Designing an antibody Fv against holo-[acyl-carrier-protein] synthase

A methionine in a glycine-rich loop marked this site on holo-[acyl-carrier-protein] synthase from Alphaproteobacteria. Beside the loop lay helices bearing several phenylalanines amid arginines and lysines. All structures and binding effects described here were computed, and none is an experimental result.

Target sequence: MIIGIGSDLIDIRRVEKTLDRFGERFTNRVFTEIERAKSDRRKMRAASYAKRFAAKEACSKALGSGISMGVAWKELGVVNLPSGKPTIELTGSARERLDSLTPQGLVARIDVTITDDYPLAQAFVVISAWPSDWPVNV

Starting Fv, with heavy-chain and light-chain variable domains: VH: QVQLLESGAELARPGASVKLSCKASGYTSTNGAFQWVRQRPGQGLEWIGAINTVGGGTRYSQKFKGKATLTADTSSSTASMQLSSLASEDSAVYYCARERGTDDYWGQGTSVTVSS VL: DIQMTQSPSSLSASLGGKVTITCKANQDVGFEVAWYQHKPGKGPRLLIYYLPFLASGISSRFSGSGSGRDYSFSISNLEPEDAATYYCLQTYSKSLTFGGGTKLEIK

Co-folded model of the target and the binder:
């Protein structure tokens, strides 16, 4: 069953501007260490950060949450599965929110797709609940 | 699409309490973050606090600690704010908002009038 | 709580013009400043978050910037619908704080 859906579209040029002005103050505040390590190695660094920024926003929409109660950004960590497929790892209050939305006896799964076509970056997130013994796509 | 419906206008005496409600409808239940803001006559906006309906985590402006109590009822899709020990300075329009990512959705405002 | 000192308290401008509104924080809030529009009889409307990021559906006529503790917000190519009160909001701390507001009139 679908728990939630979210999408987000962001202007990479505004991420470029923020990176230029605030550098690590922005990236350390918003992104996990894994996300920074991945993005800092990319030639198109701002696009990589923008895609992850959009994915975090899309995920918060899928949870039905806002980012108004402090720094929820790092609790929505974009990571890759062994297959290379992106997903989002939830920690802290974001994880607690997901757990409370997940029916008893089911496990939540987060599917994300991320793309960019300069100057835009886009993400879509689907959160679904499955029986714990249901096959997982990797 | 999210729609917020706030409860109707309130008249109260000094020292009383009122409970304002904010009902979300649309794509999801009330599960999410709700914020409350007020505007006194001739004044600017004041942030009151926020509640995560999941887990019940709350945040309050220092000014409103002890004045406002935020709660939520997921079964009725309703976020509520109780204002206690009302005084004339609590006469204002009270807004609720729901955030979803960086989008926000605001109610129409609820008038509270405190008079003897 | 963090204080946001907003200026001016009111201003008038002509259609097609540009206005700039400022907020000063009493401590460093970095990029975590938002700007809201509020019209009588309506709920507030988010325009800008985290300094330069536009909220969904908001015109690029709106812009935000900042350095240190000084933050600015601008509206270019003013339209009649821009007549409103504008507020800065710091979102850095767990206790959010609005500035005092700026009433914009369009002549």
């Amino acid at each position: 069953m679908i728990i939630g859906i979210g999408s987000d579209l962001i202007d990479i040029r505004r991420v470029e501007k923020t990176l230029d002005r605030f550098g690590e103050r922005f990236t350390n505040r918003v992104f996990t260490e894994i996300e920074r390590a991945k993005s800092d190695r990319r030639k198109m660094r701002a696009a990589s950060y923008a895609k992850r920024f959009a994915a975090k926003e899309a995920c918060s929409k899928a949870l039905g949450s806002g980012i108004s109660m402090g720094v929820a950004w790092k609790e929505l960590g974009v990571v890759n599965l062994p297959s290379g497929k992106p997903t989002i790892e939830l920690t802290g209050s974001a994880r607690e929110r997901l757990d409370s939305l997940t029916p008893q006896g089911l496990v939540a799964r987060i599917d994300v797709t991320i793309t960019d076509d300069y100057p835009l970056a886009q993400a879509f997130v689907v959160i679904s609940a499955w029986p714990s013994d249901w096959p997982v796509n990797v | 699409q999210v729609q917020l419906l706030e409860s109707g206008a309130e008249l109260a005496r000094p020292g009383a309490s009122v409970k304002l409600s904010c009902k979300a409808s649309g794509y999801t239940s009330t599960n999410g973050a709700f914020q409350w803001v007020r505007q006194r006559p001739g004044q600017g906006l004041e942030w009151i606090g926020a509640i995560n309906t999941v887990g019940g985590g709350t945040r309050y402006s220092q000014k409103f600690k002890g004045k406002a109590t935020l709660t939520a009822d997921t079964s009725s899709s309703t976020a509520s704010m109780q204002l206690s020990s009302l005084a004339s300075e609590d006469s204002a329009v009270y807004y609720c908002a729901r955030e979803r990512g960086t989008d926000d959705y605001w109610g129409q405002g609820t008038s509270v009038t405190v008079s003897s | 709580d963090i204080q946001m000192t907003q200026s001016p308290s009111s201003l008038s401008a002509s259609l097609g013009g540009k206005v700039t509104i400022t907020c000063k924080a009493n401590q460093d809030v970095g990029f975590e400043v938002a700007w809201y529009q509020h019209k009588p009889g309506k709920g507030p409307r988010l325009l800008i978050y985290y300094l330069p990021f536009l909220a969904s559906g908001i015109s690029s006529r709106f812009s935000g910037s900042g350095s240190g503790r000084d933050y600015s917000f601008s509206i270019s190519n003013l339209e009649p619908e821009d007549a409103a009160t504008y507020y800065c909001l710091q979102t850095y701390s767990k206790s959010l704080t609005f500035g005092g507001g700026t009433k914009l009139e369009i002549k």

Numbering runs sequentially along each chain and follows no antibody scheme. At the start, the heavy chain lay against target K61 and the loop carrying M69, while the light chain covered target F22, F26 and F53. Each variant was made from the best design so far, called the reference, and compared with it.

Variant 1. Heavy-chain G32A + N52E + R100Q was predicted to strengthen binding. In CDR-H2, N52 had only rested against target M69, whereas E52 added a hydrogen bond to target S65 and a salt bridge to R97. In CDR-H3, Q100 lost the arginine's bond to the target I5 backbone but kept the one to K61, without placing a positive charge beside that lysine. A32 in CDR-H1 only grazed target G64, though neighbouring A33 gained a backbone bond to it. The mutations shared the credit, and all entered the reference.

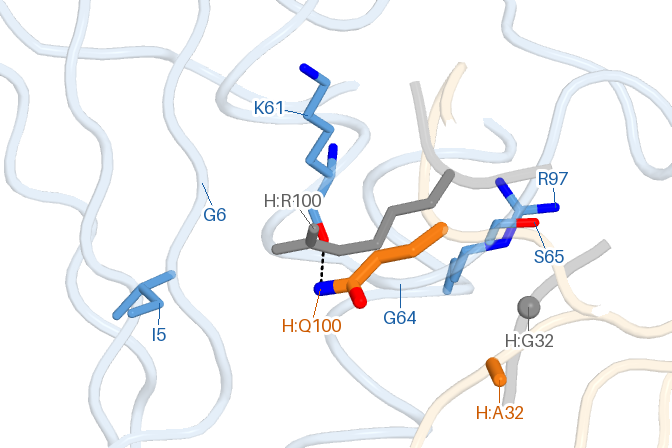
Heavy-chain R100Q and G32A near target I5, K61, G64 and R97, with old side chains gray, new ones orange and target residues blue. In every panel, a dashed line is a polar contact in that particular model; some don't hold up in repeat predictions, and the text doesn't count them.

Variant 2. Heavy-chain Q100L + light-chain P52V was expected to reduce affinity sharply. Leucine, whose side chain cannot hydrogen-bond, lost the glutamine's hold on target K61. In CDR-L2, V52 kept the backbone bond to target R14 and leaned on that residue instead of T18. The Fv shifted, and CDR-H2 lost bonds to target S65 and S68. Neither mutation was kept.

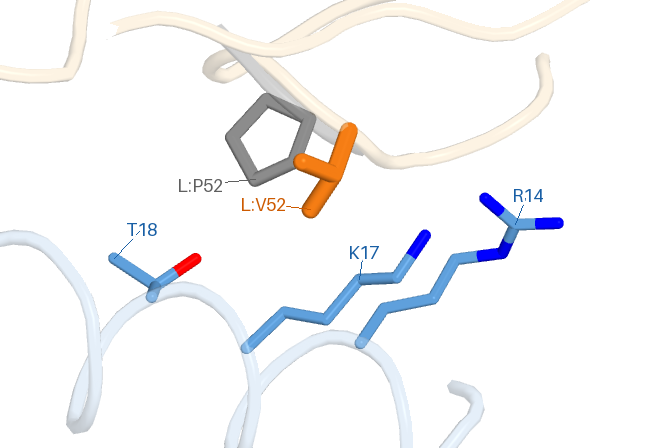
Light-chain P52V near target R14, K17 and T18, with the old binder overlaid on the new pose.

Variant 3. Heavy-chain D103Y + light-chain P52D left predicted binding about the same. In CDR-H3, tyrosine gave up the aspartate's salt bridge to target K61, while light-chain D52 formed new ones with target R14 and K17. A gain may have offset a loss, or both may have mattered little. The reference stood.

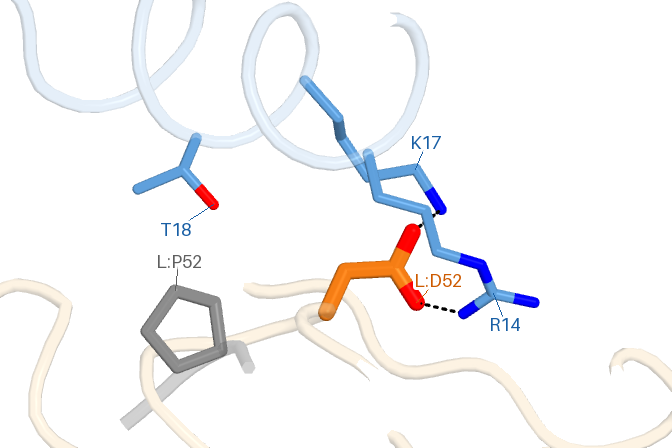
Light-chain P52D beside target R14, K17 and T18.

Variant 4. Heavy-chain T102I + light-chain F31W was predicted to weaken binding greatly, and yielded no reliable pose. In the reference, T102 of CDR-H3 lay against target I67, and F31 of CDR-L1 nestled among target F22, R25, F26 and R29. Either larger side chain could have crowded its surroundings. Both were dropped.

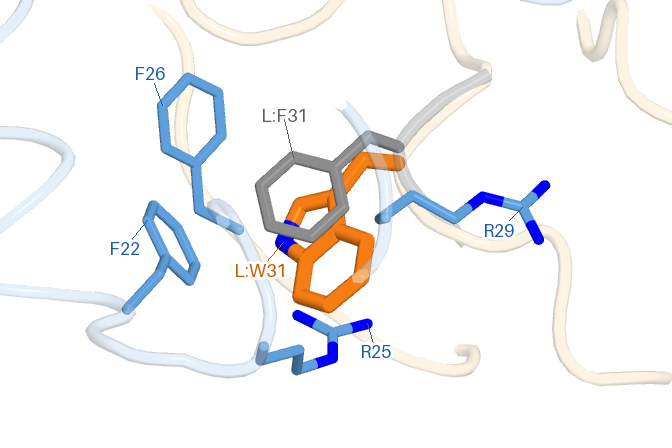
Light-chain F31W overlaid on the earlier pose, among target F22, R25, F26 and R29.

Variant 5. Heavy-chain E52D made no appreciable difference to expected affinity. The shorter acid still paired with target R97 and touched M69, but lost the hydrogen bond to S65. That bond seemed dispensable, although small gains elsewhere, such as heavy-chain V54 against target R97, may have compensated. The reference kept E52.

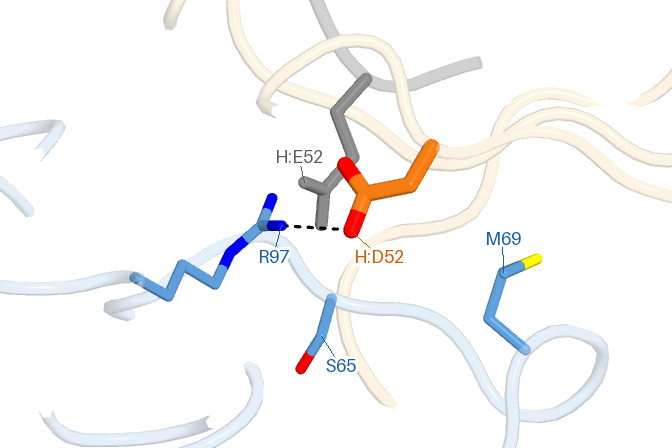
Heavy-chain E52D with target S65, M69 and R97.

Variant 6. The variant carrying heavy-chain G57Y + G101D + light-chain P52M was predicted to bind far more weakly. Y57 in CDR-H2 reached target R97, and light-chain M52 spread over target R14, K17 and T18. However, G101 in CDR-H3 had bonded backbone to backbone with target S65 and I67, and D101 lost those bonds. Glycine probably allowed an approach too close for a side chain, though this was not tested alone. The variant was discarded.

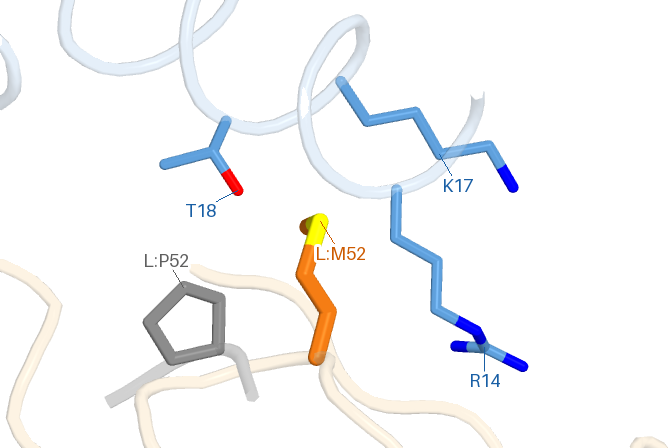
Light-chain P52M alongside target R14, K17 and T18.

Variant 7. On its own, heavy-chain D103I was expected to reduce affinity severely. No dependable complex emerged once the acid that paired with target K61 was replaced. The lost salt bridge was an incomplete explanation, since variant 3 had tolerated tyrosine here, albeit with a second mutation. Branched, nonpolar isoleucine may also have distorted CDR-H3. D103 stayed.

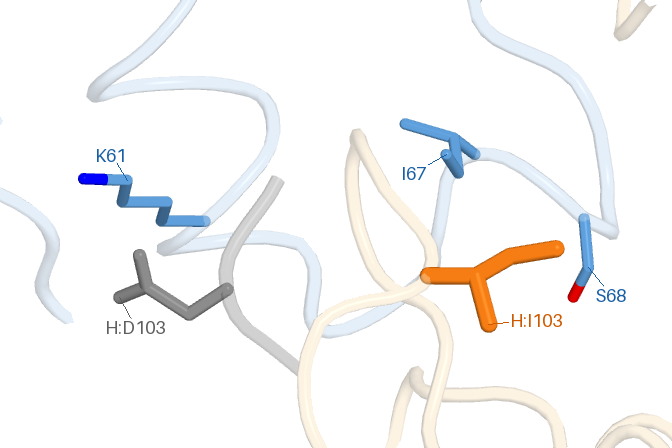
Heavy-chain D103I overlaid on the earlier pose, near target K61, I67 and S68.

Variant 8. Heavy-chain D103W + light-chain F31T + F53K was predicted to weaken binding drastically, and could not be placed with confidence. It removed the acid facing target K61 and the ring lying against target F22 and F26. It also put a charge where light-chain F53, in CDR-L2, had met the nonpolar target residues I10, F26 and F53. Any of these could have been responsible, and none was retained.

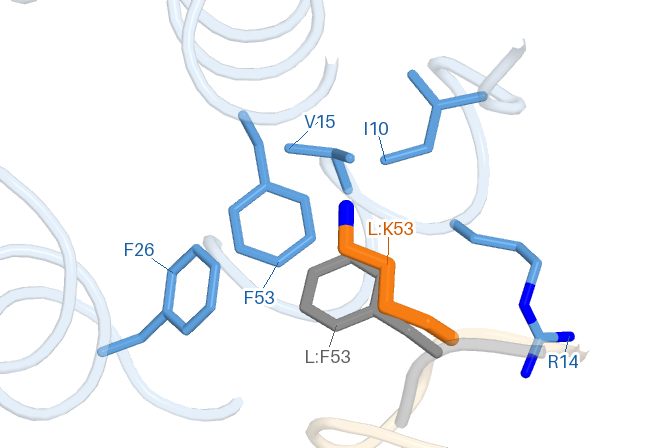
Light-chain F53K overlaid on the earlier pose, with target I10, R14, V15, F26 and F53.

Variant 9. Much weaker binding was predicted for heavy-chain R59Q + E99D. In CDR-H2, Q59 still touched target M69 but lost the arginine's bonds to the backbone of S68 and M69. In CDR-H3, D99 kept its bonds to target S68 but lost the glutamate's contacts with G66 and I67. Both replacements were shorter, suggesting that gripping this loop required reach. The reference was unchanged.

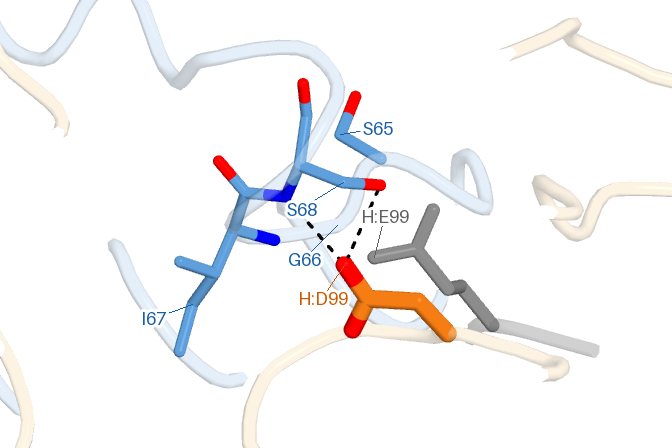
Heavy-chain E99D beside target S65, G66, I67 and S68.

Variant 10. Heavy-chain Q100E + light-chain Y49E + F53N was expected to reduce affinity steeply, with no credible pose. Light-chain Y49, a framework residue, had hydrogen-bonded to target E57 and touched I67, so glutamate there risked setting acid against acid. N53 withdrew a ring from the hydrophobic patch, and E100 lacked the amide that could donate a bond to the target K61 backbone. Their effects could not be separated, and all were dropped.

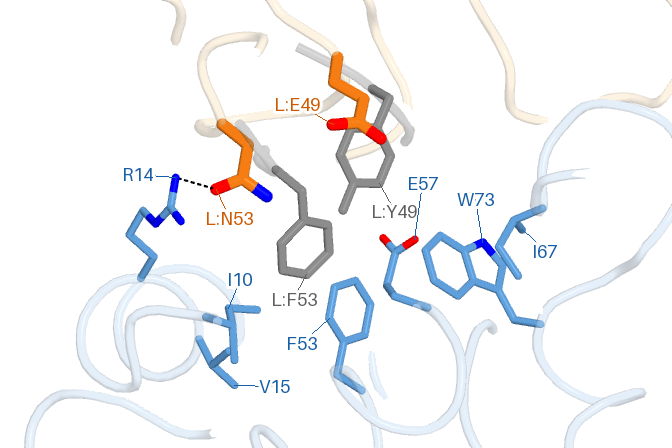
Light-chain Y49E and F53N with target I10, R14, V15, F53, E57, I67 and W73.

Variant 11. With heavy-chain D103W + light-chain F31D + Y49K, the Fv was predicted to bind much more weakly and again had no trustworthy pose. In principle, D31 could have paired with target R25 or R29, and K49 with target E57. Matching charges evidently did not make up for losing those rings, the acid facing target K61, or both. Nothing was carried forward.

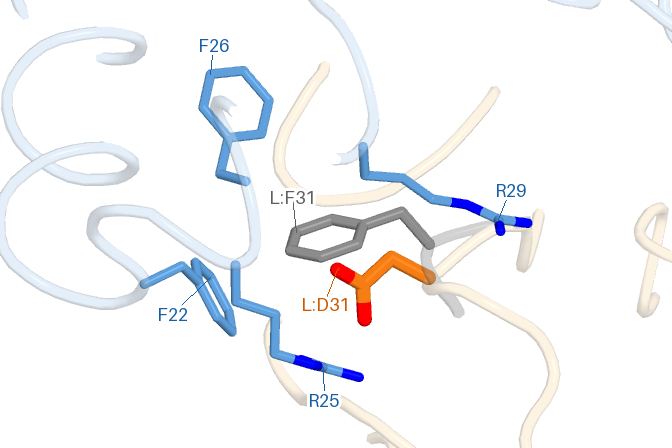
Light-chain F31D overlaid on the earlier pose, beside target F22, R25, F26 and R29.

Variant 12. Heavy-chain E52Y + light-chain P52V was expected to enhance affinity. Tyrosine gave up the salt bridge to target R97 but lay across G64, S65, M69 and R97, still hydrogen-bonding to S65. Light-chain V52 traded the proline's contacts with target R14 and T18 for one with F22. Broader nonpolar contact may explain the gain, and this pair became part of the reference. The return of P52V also pointed to heavy-chain Q100L as the likelier problem in variant 2.

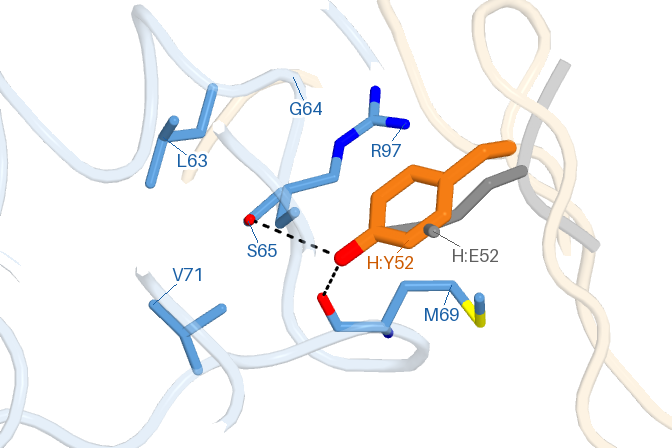
Heavy-chain E52Y among target G64, S65, M69 and R97.

Variant 13. Heavy-chain N31P + light-chain T91S was predicted to weaken binding. N31 in CDR-H1 had hydrogen-bonded to target R97 and the backbone of A62 and L63, and proline, which has no donor, lost these bonds. Position 91 in CDR-L3 barely reached the target with either side chain. The pose shifted, with proline the more plausible cause, and both mutations were set aside.

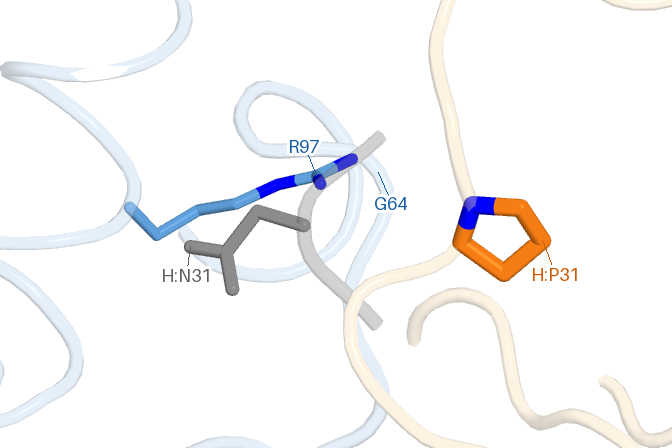
Heavy-chain N31P near target G64 and R97, with the old binder overlaid on the new pose.

Variant 14. Expected affinity was essentially unchanged by heavy-chain A32Q. Like alanine, glutamine only brushed target G64, so its extra length apparently found no partner. A32 remained.

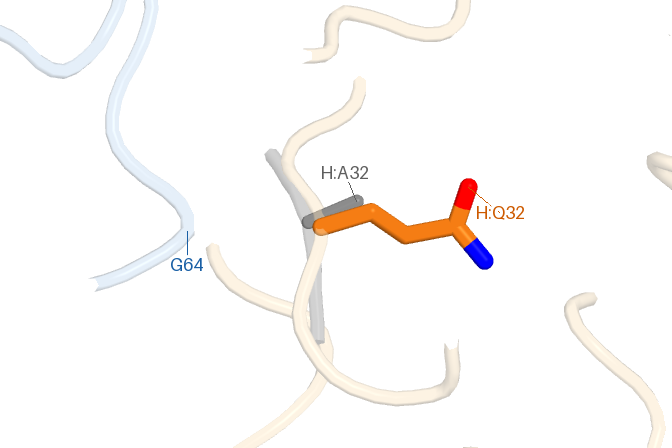
Heavy-chain A32Q next to target G64.

Variant 15. Light-chain T91Y was predicted to strengthen binding. Threonine had scarcely reached target I67, whereas the tyrosine ring packed against it. Light-chain L96 also closed onto target I67 as light-chain Y49 lost that contact. This single mutation probably filled space around a nonpolar side chain, and it joined the reference.

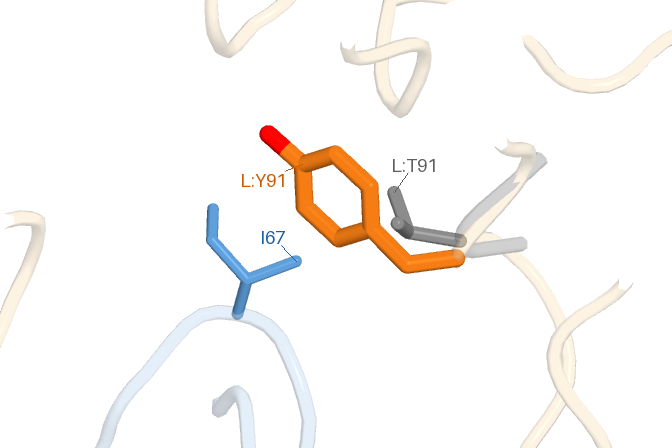
Light-chain T91Y beside target I67.

Variant 16. Light-chain L89Q was predicted to bind about as tightly as the reference. This CDR-L3 position made only glancing contact with target I67 as either leucine or glutamine, which may explain why its polarity mattered little. L89 was kept.

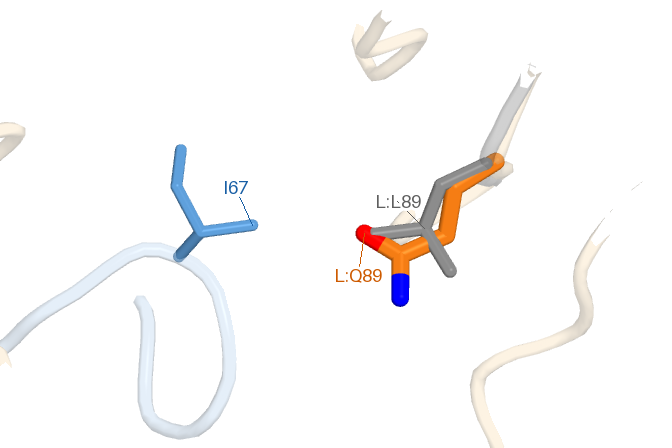
Light-chain L89Q near target I67.

The best design overall was variant 15, predicted to bind far more tightly than the start, with a confidently modelled interface. It carried heavy-chain G32A + N52Y + R100Q and light-chain P52V + T91Y.

Final sequence: VH: QVQLLESGAELARPGASVKLSCKASGYTSTNAAFQWVRQRPGQGLEWIGAIYTVGGGTRYSQKFKGKATLTADTSSSTASMQLSSLASEDSAVYYCAREQGTDDYWGQGTSVTVSS VL: DIQMTQSPSSLSASLGGKVTITCKANQDVGFEVAWYQHKPGKGPRLLIYYLVFLASGISSRFSGSGSGRDYSFSISNLEPEDAATYYCLQYYSKSLTFGGGTKLEIK

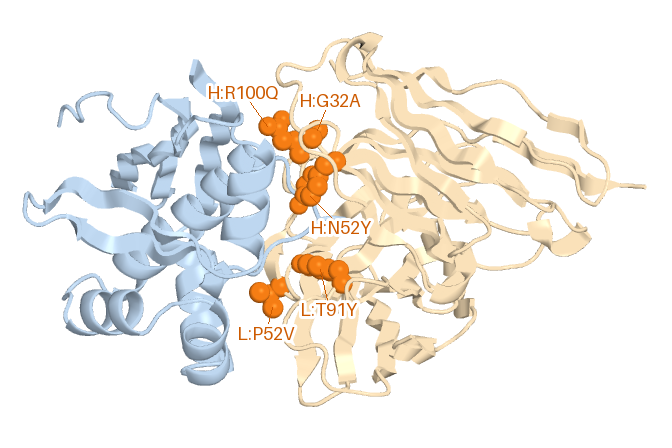
The whole final complex, with the target pale blue, the binder pale orange and side chains that differ from the start as orange spheres.

Along the target loop from G64 to G70, the predictions favored close backbone contact and long polar side chains: heavy-chain G101, R59 and E99, with N31 bonding just before the loop. They also favored tyrosine at heavy-chain 52, over target M69 and R97, and at light-chain 91, against target I67. The latter was the only gain traced to a single mutation.

On the helices, they favored phenylalanine at light-chain 31 and 53 against the target's own phenylalanines, a modest nonpolar residue at light-chain 52, and light-chain Y49 bonding to target E57. Near target K61, heavy-chain Q100 and D103 were the safer choices, although neither made a steady contact in the final model.

The changes to avoid, mostly inferred from combined mutations, were polar or charged replacements for those light-chain rings, shorter side chains at heavy-chain 59 and 99, proline at heavy-chain 31, and added bulk at heavy-chain 101 and 102 or light-chain 31. Isoleucine at heavy-chain 103 was strongly disfavored on its own. Despite the site's many charges, the predictions tended to favor well-fitted rings and backbone hydrogen bonds over extra charged side chains.